A proline juts from a helix of the target, a MoaD/ThiS family protein from a Euryarchaeota archaeon, offering a small nonpolar ring for a binder to close around. A 93-residue helical minibinder was placed against this site and mutated by a script, with each new design built on the current lead and compared with it. All structures and effects on binding were computed, and none was measured.

The target sequence was: MRLRRRRRSHRPSRPWTHTSQGGPMVRIVVASPIAVATRGEREFEVDFQGTLRDLFDVVTTKYGSQFQQRILEADGALRRFVNVYVNGEDARFLAGLDTPIARDATVDLLPAISGG

The starting binder was: DDDDDDEALTIKDLERVFENMDDWVDEHAGDSRRARRLKRELRRDMRKIRDSHKQIARDRRLTRRQRNQRLSQLGDQLFDLLWYYYFEFQALR

In silico complex, binder last:
Amino acid sequence: MRLRRRRRSHRPSRPWTHTSQGGPMVRIVVASPIAVATRGEREFEVDFQGTLRDLFDVVTTKYGSQFQQRILEADGALRRFVNVYVNGEDARFLAGLDTPIARDATVDLLPAISGG
Amino acid sequence: DDDDDDEALTIKDLERVFENMDDWVDEHAGDSRRARRLKRELRRDMRKIRDSHKQIARDRRLTRRQRNQRLSQLGDQLFDLLWYYYFEFQALR
């Protein structure tokens, strides 16, 4: 299944109008050990709007069971040994899986430090 | 639509994972004697994973399901291995 790319808005005809540089894409960055679950891709983008939970569903569709089995619990939560940051903020201090993800957000997945 | 029952890492995927880890190590570990030993240990362990992958992939006695299960287990081993080294390299001074 191909991820649905959000249709880019048509630009106004004015020469100095804002252009969508990069467009409204969510950028996912994973630490090198986590790339085992994303076929070796450390960095990728998805056309996405929704919650962190919804984002993980999209990522699971993109990479299949490799991501689900290694990174997520059966209920869709992250495994204890993975931390997620939304624009540099730990999602546990936001709304967890219900954290809304802005269209141009960066989501980082990192190994949790022991004690995590 | 998820029709990929065969989602074990290919050898190409595996090589990409190895390259990414090597690049990260080169950027973060420095050049101390301890860092060099740890890099050699990592590369030895990655070679073992690569060799196991080749053996499983070419083993004609395995059914498709058995092969996928073995490769998935190898991916779990690689995942744990890289987790270990990630923190070992971060602990270097």
């Amino acid at each position: 299944m191909r991820l649905r790319r959000r249709r880019r808005s048509h630009r106004p005809s004015r020469p100095w109008t804002h252009t969508s540089q990069g467009g409204p894409m969510v950028r996912i960055v994973v630490a090198s050990p986590i790339a085992v679950a994303t076929r070796g891709e450390r960095e990728f983008e998805v056309d996405f709007q929704g919650t962190l939970r919804d984002l993980f569903d999209v990522v699971t569709t993109k990479y299949g069971s490799q991501f689900q089995q290694r990174i997520l619990e059966a209920d869709g939560a992250l495994r204890r040994f993975v931390n997620v940051y939304v624009n540099g903020e730990d999602a546990r201090f936001l709304a967890g899986l219900d954290t809304p993800i802005a269209r141009d957000a960066t989501v980082d997945l990192l190994p949790a430090i022991s004690g995590g | 639509d998820d029709d990929d029952d065969d989602e074990a890492l290919t050898i190409k995927d595996l090589e990409r994972v190895f390259e990414n880890m090597d690049d990260w190590v080169d950027e973060h570990a420095g050049d101390s004697r301890r860092a060099r030993r740890l890099k050699r240990e990592l590369r030895r362990d990655m070679r073992k994973i690569r060799d196991s992958h080749k053996q499983i992939a070419r083993d004609r006695r395995l059914t498709r399901r058995q092969r996928n299960q073995r490769l998935s287990q190898l991916g779990d081993q690689l995942f744990d291995l890289l987790w270990y080294y990630y923190f070992e390299f971060q602990a270097l001074r």

The proline was the target's P33, and in the starting model the binder's third helix covered it with L82, W83 and Y86. The same helix reached the target's V36, R70 and P111, while the binder's first helix ran past the target's R39, G40 and R42. The binder's acidic N-terminal loop lay near the target's S65.

The first design combined D1→N with F79→H. D1 had no lasting contact with the target, whereas F79 rested on the target's V36, R70 and I71. Given these mutations, the model expected greatly diminished binding. N1 made no steady contact either, and H79 met the target's V36, R70 and F81 but not I71. A smaller, more polar ring probably suited this greasy patch poorly, although the two mutations were not tested apart.

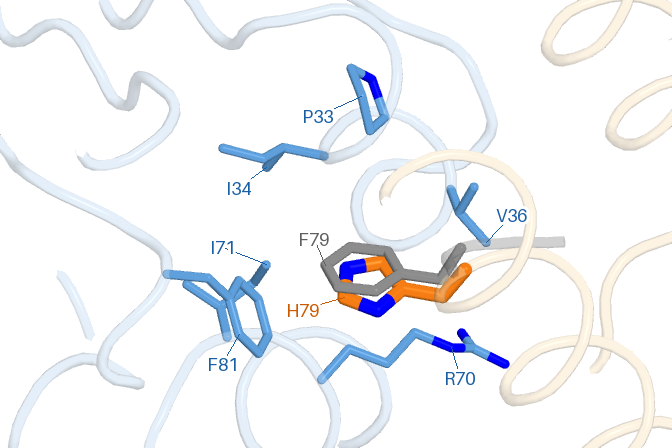
F79→H beside the target's V36, R70, I71 and F81, with the old side chain in gray, the new one in orange and target residues in blue. Each close-up shows one of several predicted models, with close polar atoms joined by dashes; some don't hold up in repeat predictions, and the text doesn't count them.

The next design carried E7→F and F79→E. E7 had lain against the target's G64 and S65 and hydrogen-bonded to S65 and Q66, while F79 covered the patch around V36. Relative to the current lead, the pair was predicted to make a far poorer binder. The model could not place it reliably, so there were no new contacts to read. Burying a carboxylate among hydrocarbon side chains is costly, which made E79 a plausible cause, but F7 also lacked the means to make a side-chain hydrogen bond.

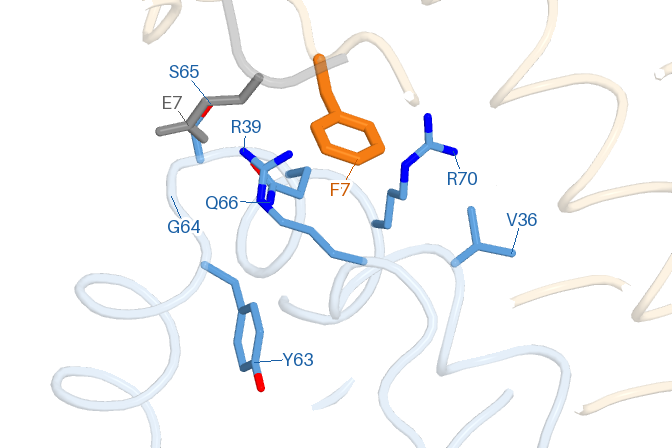
E7→F with the target's G64, S65 and Q66.

L82→H and Y86→E altered two residues that touched the target's P33, with Y86 also reaching P111. This variant was thought to leave the binder much less able to bind. No trustworthy arrangement of the complex emerged. Proline rings pack well against aliphatic and aromatic groups, so making both neighbors more polar may have left them without suitable cover.

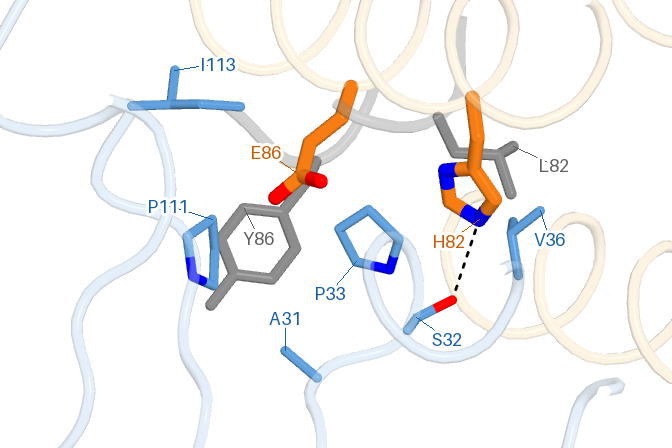
L82→H and Y86→E near the target's S32, P33 and P111.

D13→E lengthened an acid that leaned on the target's R39, and F87→Q replaced a ring lying across the target's P111, A112 and I113. In this variant, the modelled bond with the target was about as strong as in the current lead, which stayed in place. E13 still met R39, but Q87 only grazed A112 and S114. Either the ring was dispensable or a gain at position 13 offset its loss.

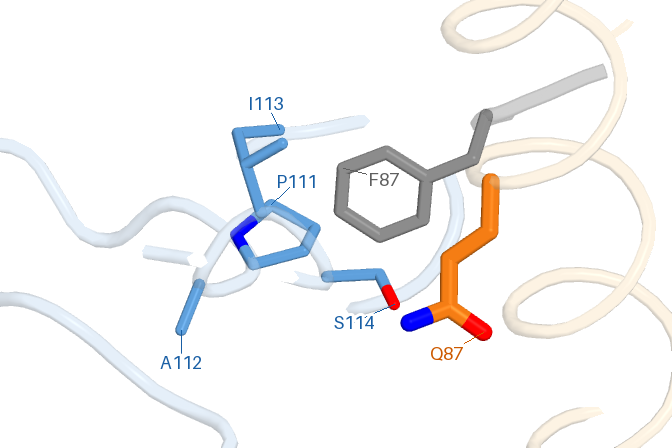
F87→Q beside the target's P111, A112, I113 and S114.

F87→Q was then paired with Y84→F, which removed a hydroxyl from a residue with no steady target contact. Here the predicted binding deteriorated. F84 remained out of contact, and Q87 merely brushed the target's S114. The comparison with the preceding design suggested that E13 had masked a cost of glutamine, though an indirect effect of F84 was also possible.

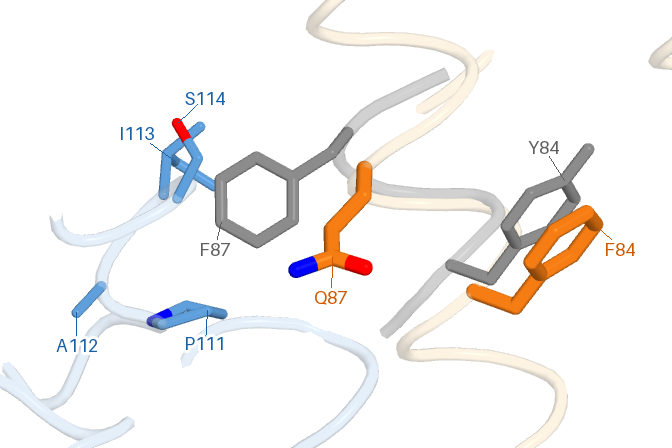
F87→Q and Y84→F with the target's P111 to S114.

Another design joined D1→A, at the free end of the binder, to F87→L, which swapped the ring on the target's P111, A112 and I113 for a branched chain. Given these mutations, the model expected essentially unaltered binding, and the lead was kept. A1 found no partner, and L87 touched A112 and I113 only lightly. Close aromatic packing here therefore did not seem essential.

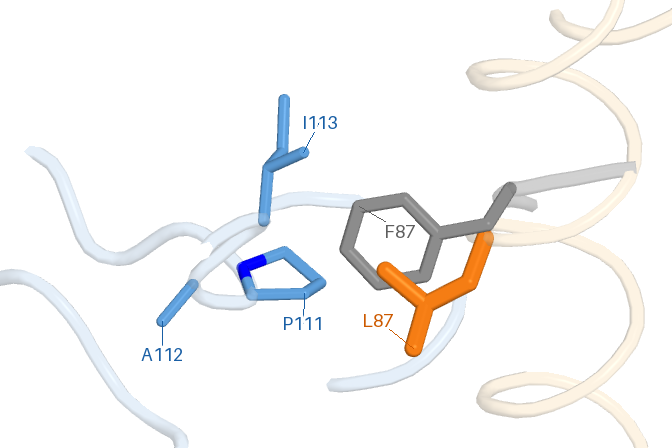
F87→L beside the target's P111, A112 and I113.

D13→E, next to the target's R39, was also tried with W83→M. The bulky W83 had spanned the target's P33, I34, F81, V82 and P111. Relative to the current lead, this made a better predicted binder, and both mutations were carried forward. E13 formed a salt bridge with R39, and M83 kept P33, F81 and P111. The binder's L9 also settled against R39, and its F79 against P33. The longer acid probably reached the arginine more easily, and flexible methionine may have fitted the hollow more comfortably than a rigid indole. Since E13 had appeared earlier without a net gain, the credit could not be assigned to it alone.

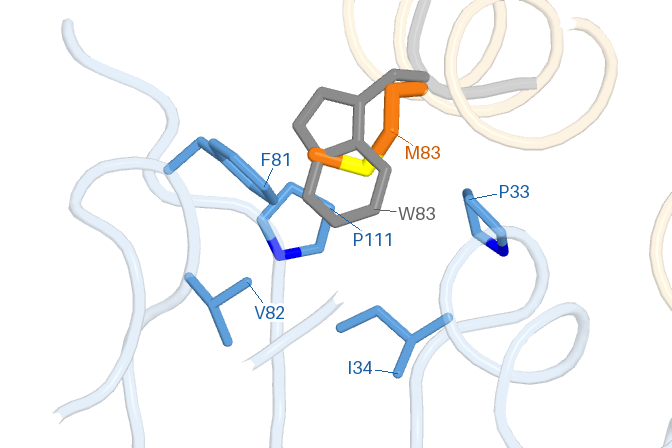
W83→M among the target's P33, I34, F81, V82 and P111.

On this new lead, E13→K reversed the charge paired with the target's R39, and Y86→M removed the ring that now touched the target's P33, P111 and I113. The variant was thought to be far less able to bind. Its position on the target was too uncertain to interpret. Repulsion from R39 and the loss of a broad surface against the prolines were both reasonable explanations.

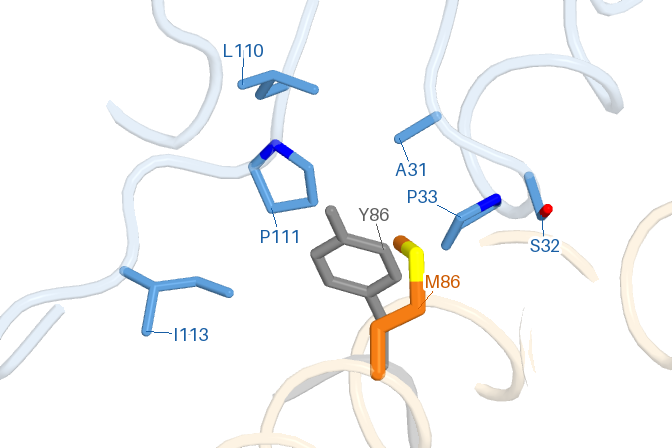
Y86→M, with the variant laid onto the earlier design's pose, near the target's P33, P111 and I113.

L82→Q and F87→L changed the leucine on the target's P33 and the phenylalanine that, in this lead, rested on the target's I113. The computed bond with the target was much weaker than in the current lead, and the model again found no dependable placement. Because L87 had been tolerated in the starting background, suspicion fell mainly on the polar amide introduced beside P33.

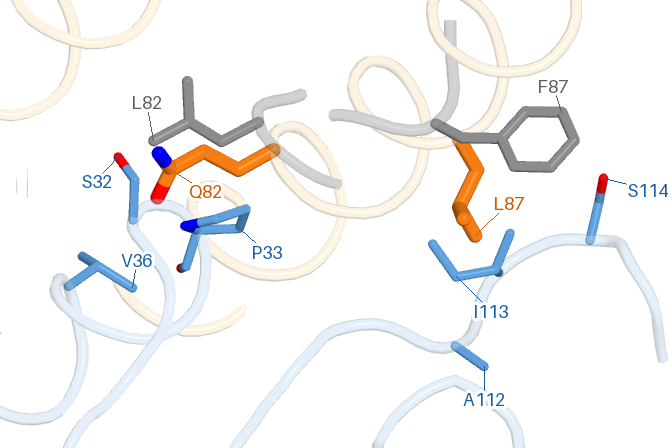
L82→Q and F87→L with the target's P33, V36, A112 and I113.

E13→K was next combined with F87→Y, altering the salt bridge to the target's R39 and the ring on its I113. Predicted binding deteriorated sharply. Y87 packed against the target's P111 and hydrogen-bonded to the backbone of A112, but K13 put a positive charge close to R39, and the binder's L9 lost its hold on that arginine. Repulsion was the likeliest reason, consistent with the other design containing K13.

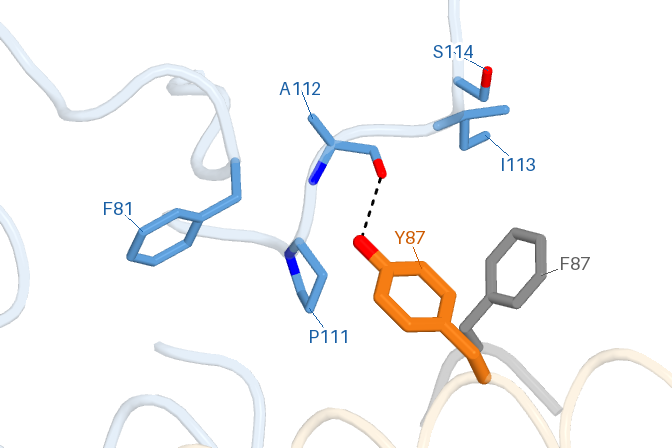
F87→Y beside the target's P111, A112 and I113.

V17→A shortened a side chain that sat on the target's V36. It came with N20→Q, at a residue that hydrogen-bonded to the backbone of the target's G40 and lay against R42. Given this pair, the model expected diminished binding. Q20 preserved the asparagine's contacts, whereas A17 scarcely reached V36 and the binder's L9 left R39. The smaller side chain probably left a gap in the nonpolar packing.

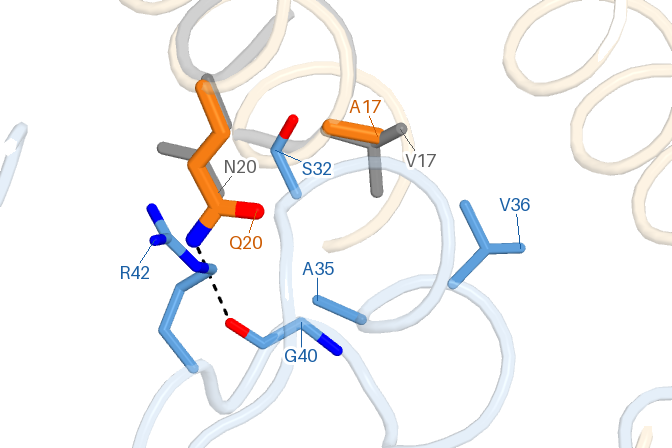
V17→A and N20→Q, with the old binder laid onto the new pose, near the target's V36, G40 and R42.

E7→L and R16→N both altered hydrogen-bonding residues. E7 had bonded to the target's S65 and Q66, while R16 bonded to the backbone of the target's R39 and lay on G40. Relative to the current lead, the result was predicted to be a roughly equivalent binder, and it was not adopted. N16 kept only the packing on G40. The binder's loop rearranged, with L7 making a backbone hydrogen bond to R39 as D6 and L9 lost their contacts there. The loop seemed able to trade one set of interactions for another.

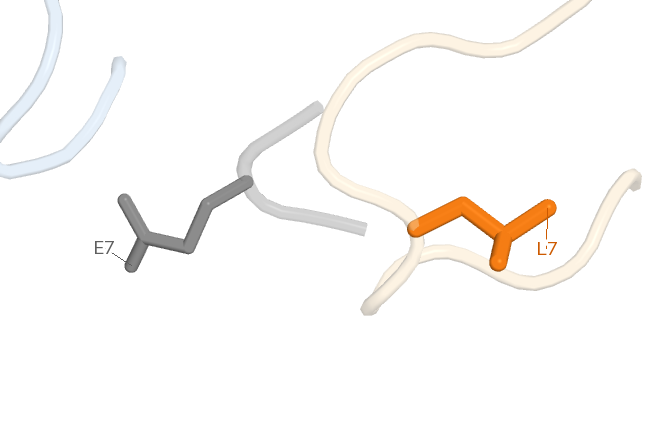
E7→L, with the old binder laid onto the new pose and no target residue near enough to be drawn.

Within that loop, E7→D shortened the acid bonded to the target's S65 and Q66, and L9→T replaced the leucine on the target's R39. This variant was thought to be less able to bind. D7 barely reached S65, and T9 had no stable contact. Earlier, losing the original contacts at both positions had been tolerated when a new backbone bond formed, so the lack of any replacement may have mattered here.

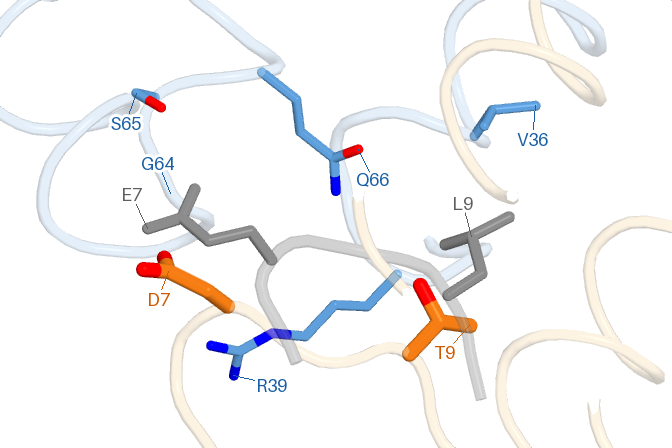
E7→D and L9→T with the target's R39, G64, S65 and Q66.

E7→L, again removing the acid at the target's S65, was then paired with M21→L, at a methionine resting on the target's S32. The modelled bond with the target was far weaker than in the current lead. L21 only skimmed S32, L7 found no steady partner, and the binder's D6 and L9 let go of R39. Since L7 had been tolerated before, leucine's shorter, branched shape at position 21 was suspect, though the detached loop could have contributed.

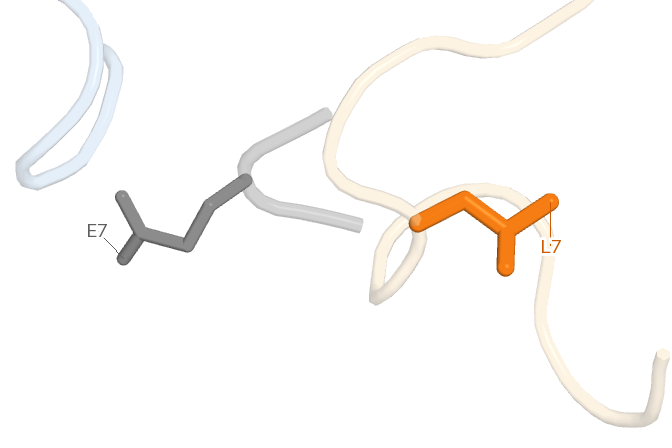
E7→L in this design, with the old binder laid onto the new pose and no target residue within drawing range.

E19→S changed a residue with no steady target contact, while N20→D put a charge on the asparagine that met the target's G40 and R42. Predicted binding improved, and the design became the current lead with both mutations. S19 stayed clear of the target. D20 gave up the bond to G40, made a backbone hydrogen bond with the target's S32 and remained against R42. An acid near that arginine was plausibly favorable, although no salt bridge appeared and a contribution from S19 could not be excluded.

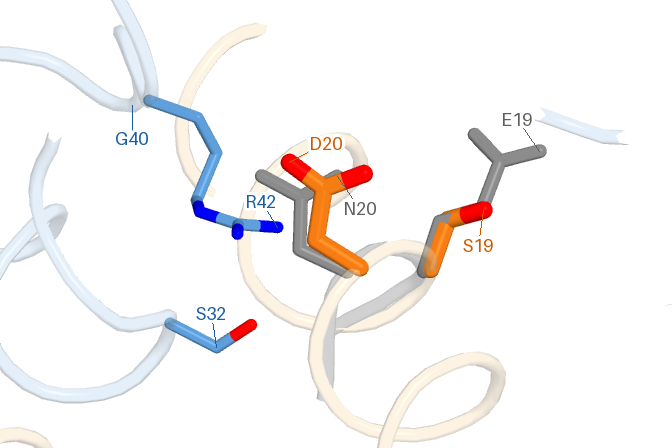
N20→D and E19→S, with the old binder laid onto the new pose, near the target's S32, G40 and R42.

D23→N, at a position without lasting target contact, came with L82→Y, which enlarged the residue on the target's P33. Given these mutations, the model expected greatly diminished binding. N23 remained unengaged. Y82 packed on S32 and P33 and hydrogen-bonded to S32, but the binder's D20 lost its bond to S32 and its M21 lost both S32 and P33. The large ring seemed to win its contacts by displacing those of the first helix.

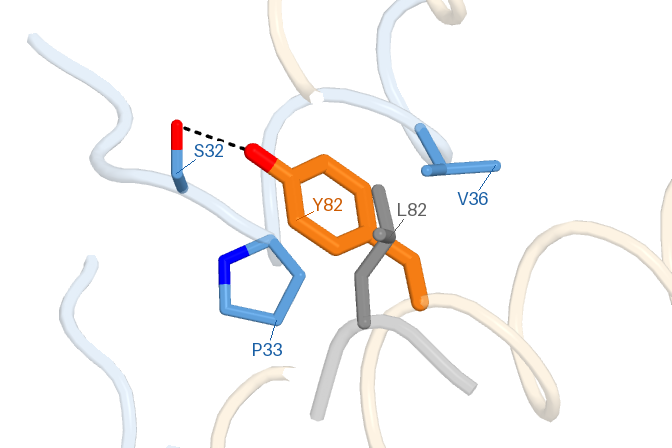
L82→Y beside the target's S32, P33 and V36.

Q55→A altered a second-helix residue with no steady target contact, and G75→A added a methyl group where the binder just grazed the target's V36 and R70. Relative to the current lead, this was predicted to be an equivalent binder, and the lead was retained. A55 made no contact, and A75 touched the same residues just as lightly. Elsewhere the binder's loop gained backbone bonds to the target's Q66 and R70 and its V17 met A35, while its F79 slipped off R70. These shifts apparently brought no net benefit.

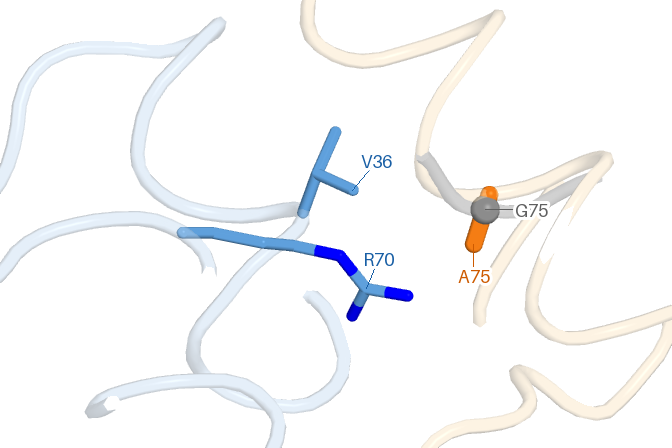
G75→A beside the target's V36 and R70.

The best design overall carried D13→E, E19→S, N20→D and W83→M. It was predicted to bind far better than the starting design, and its interface was modelled with confidence.

Its sequence was: DDDDDDEALTIKELERVFSDMDDWVDEHAGDSRRARRLKRELRRDMRKIRDSHKQIARDRRLTRRQRNQRLSQLGDQLFDLLMYYYFEFQALR

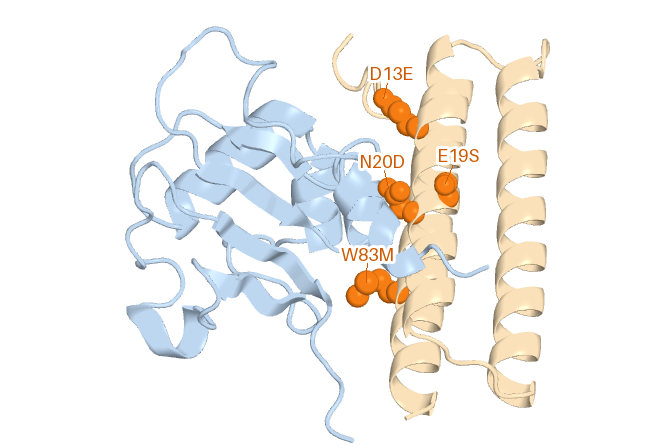
The whole final complex, with the target in pale blue, the binder in pale orange and side chains that differ from the start as orange spheres.

Because the mutations came in pairs, the preferences at single positions remained inferences. The predictions favored a nonpolar core over the target's P33, V36 and P111, formed by the binder's V17, M21, L78, F79, L82, M83 and Y86. That meant aromatic rings at 79 and 86, leucine at 82, methionine at 21 and 83, and more than an alanine at 17. Around this core, they favored acids facing the target's arginines: E13 by R39, D20 by R42 and D76, which was never varied, in a salt bridge with R70. Position 87 and the N-terminal loop were more accommodating, though the best design kept F87, E7 and L9. The changes to avoid, according to the model, were polar or charged side chains in the core, extra bulk at 82 and a positive charge facing the target's R39.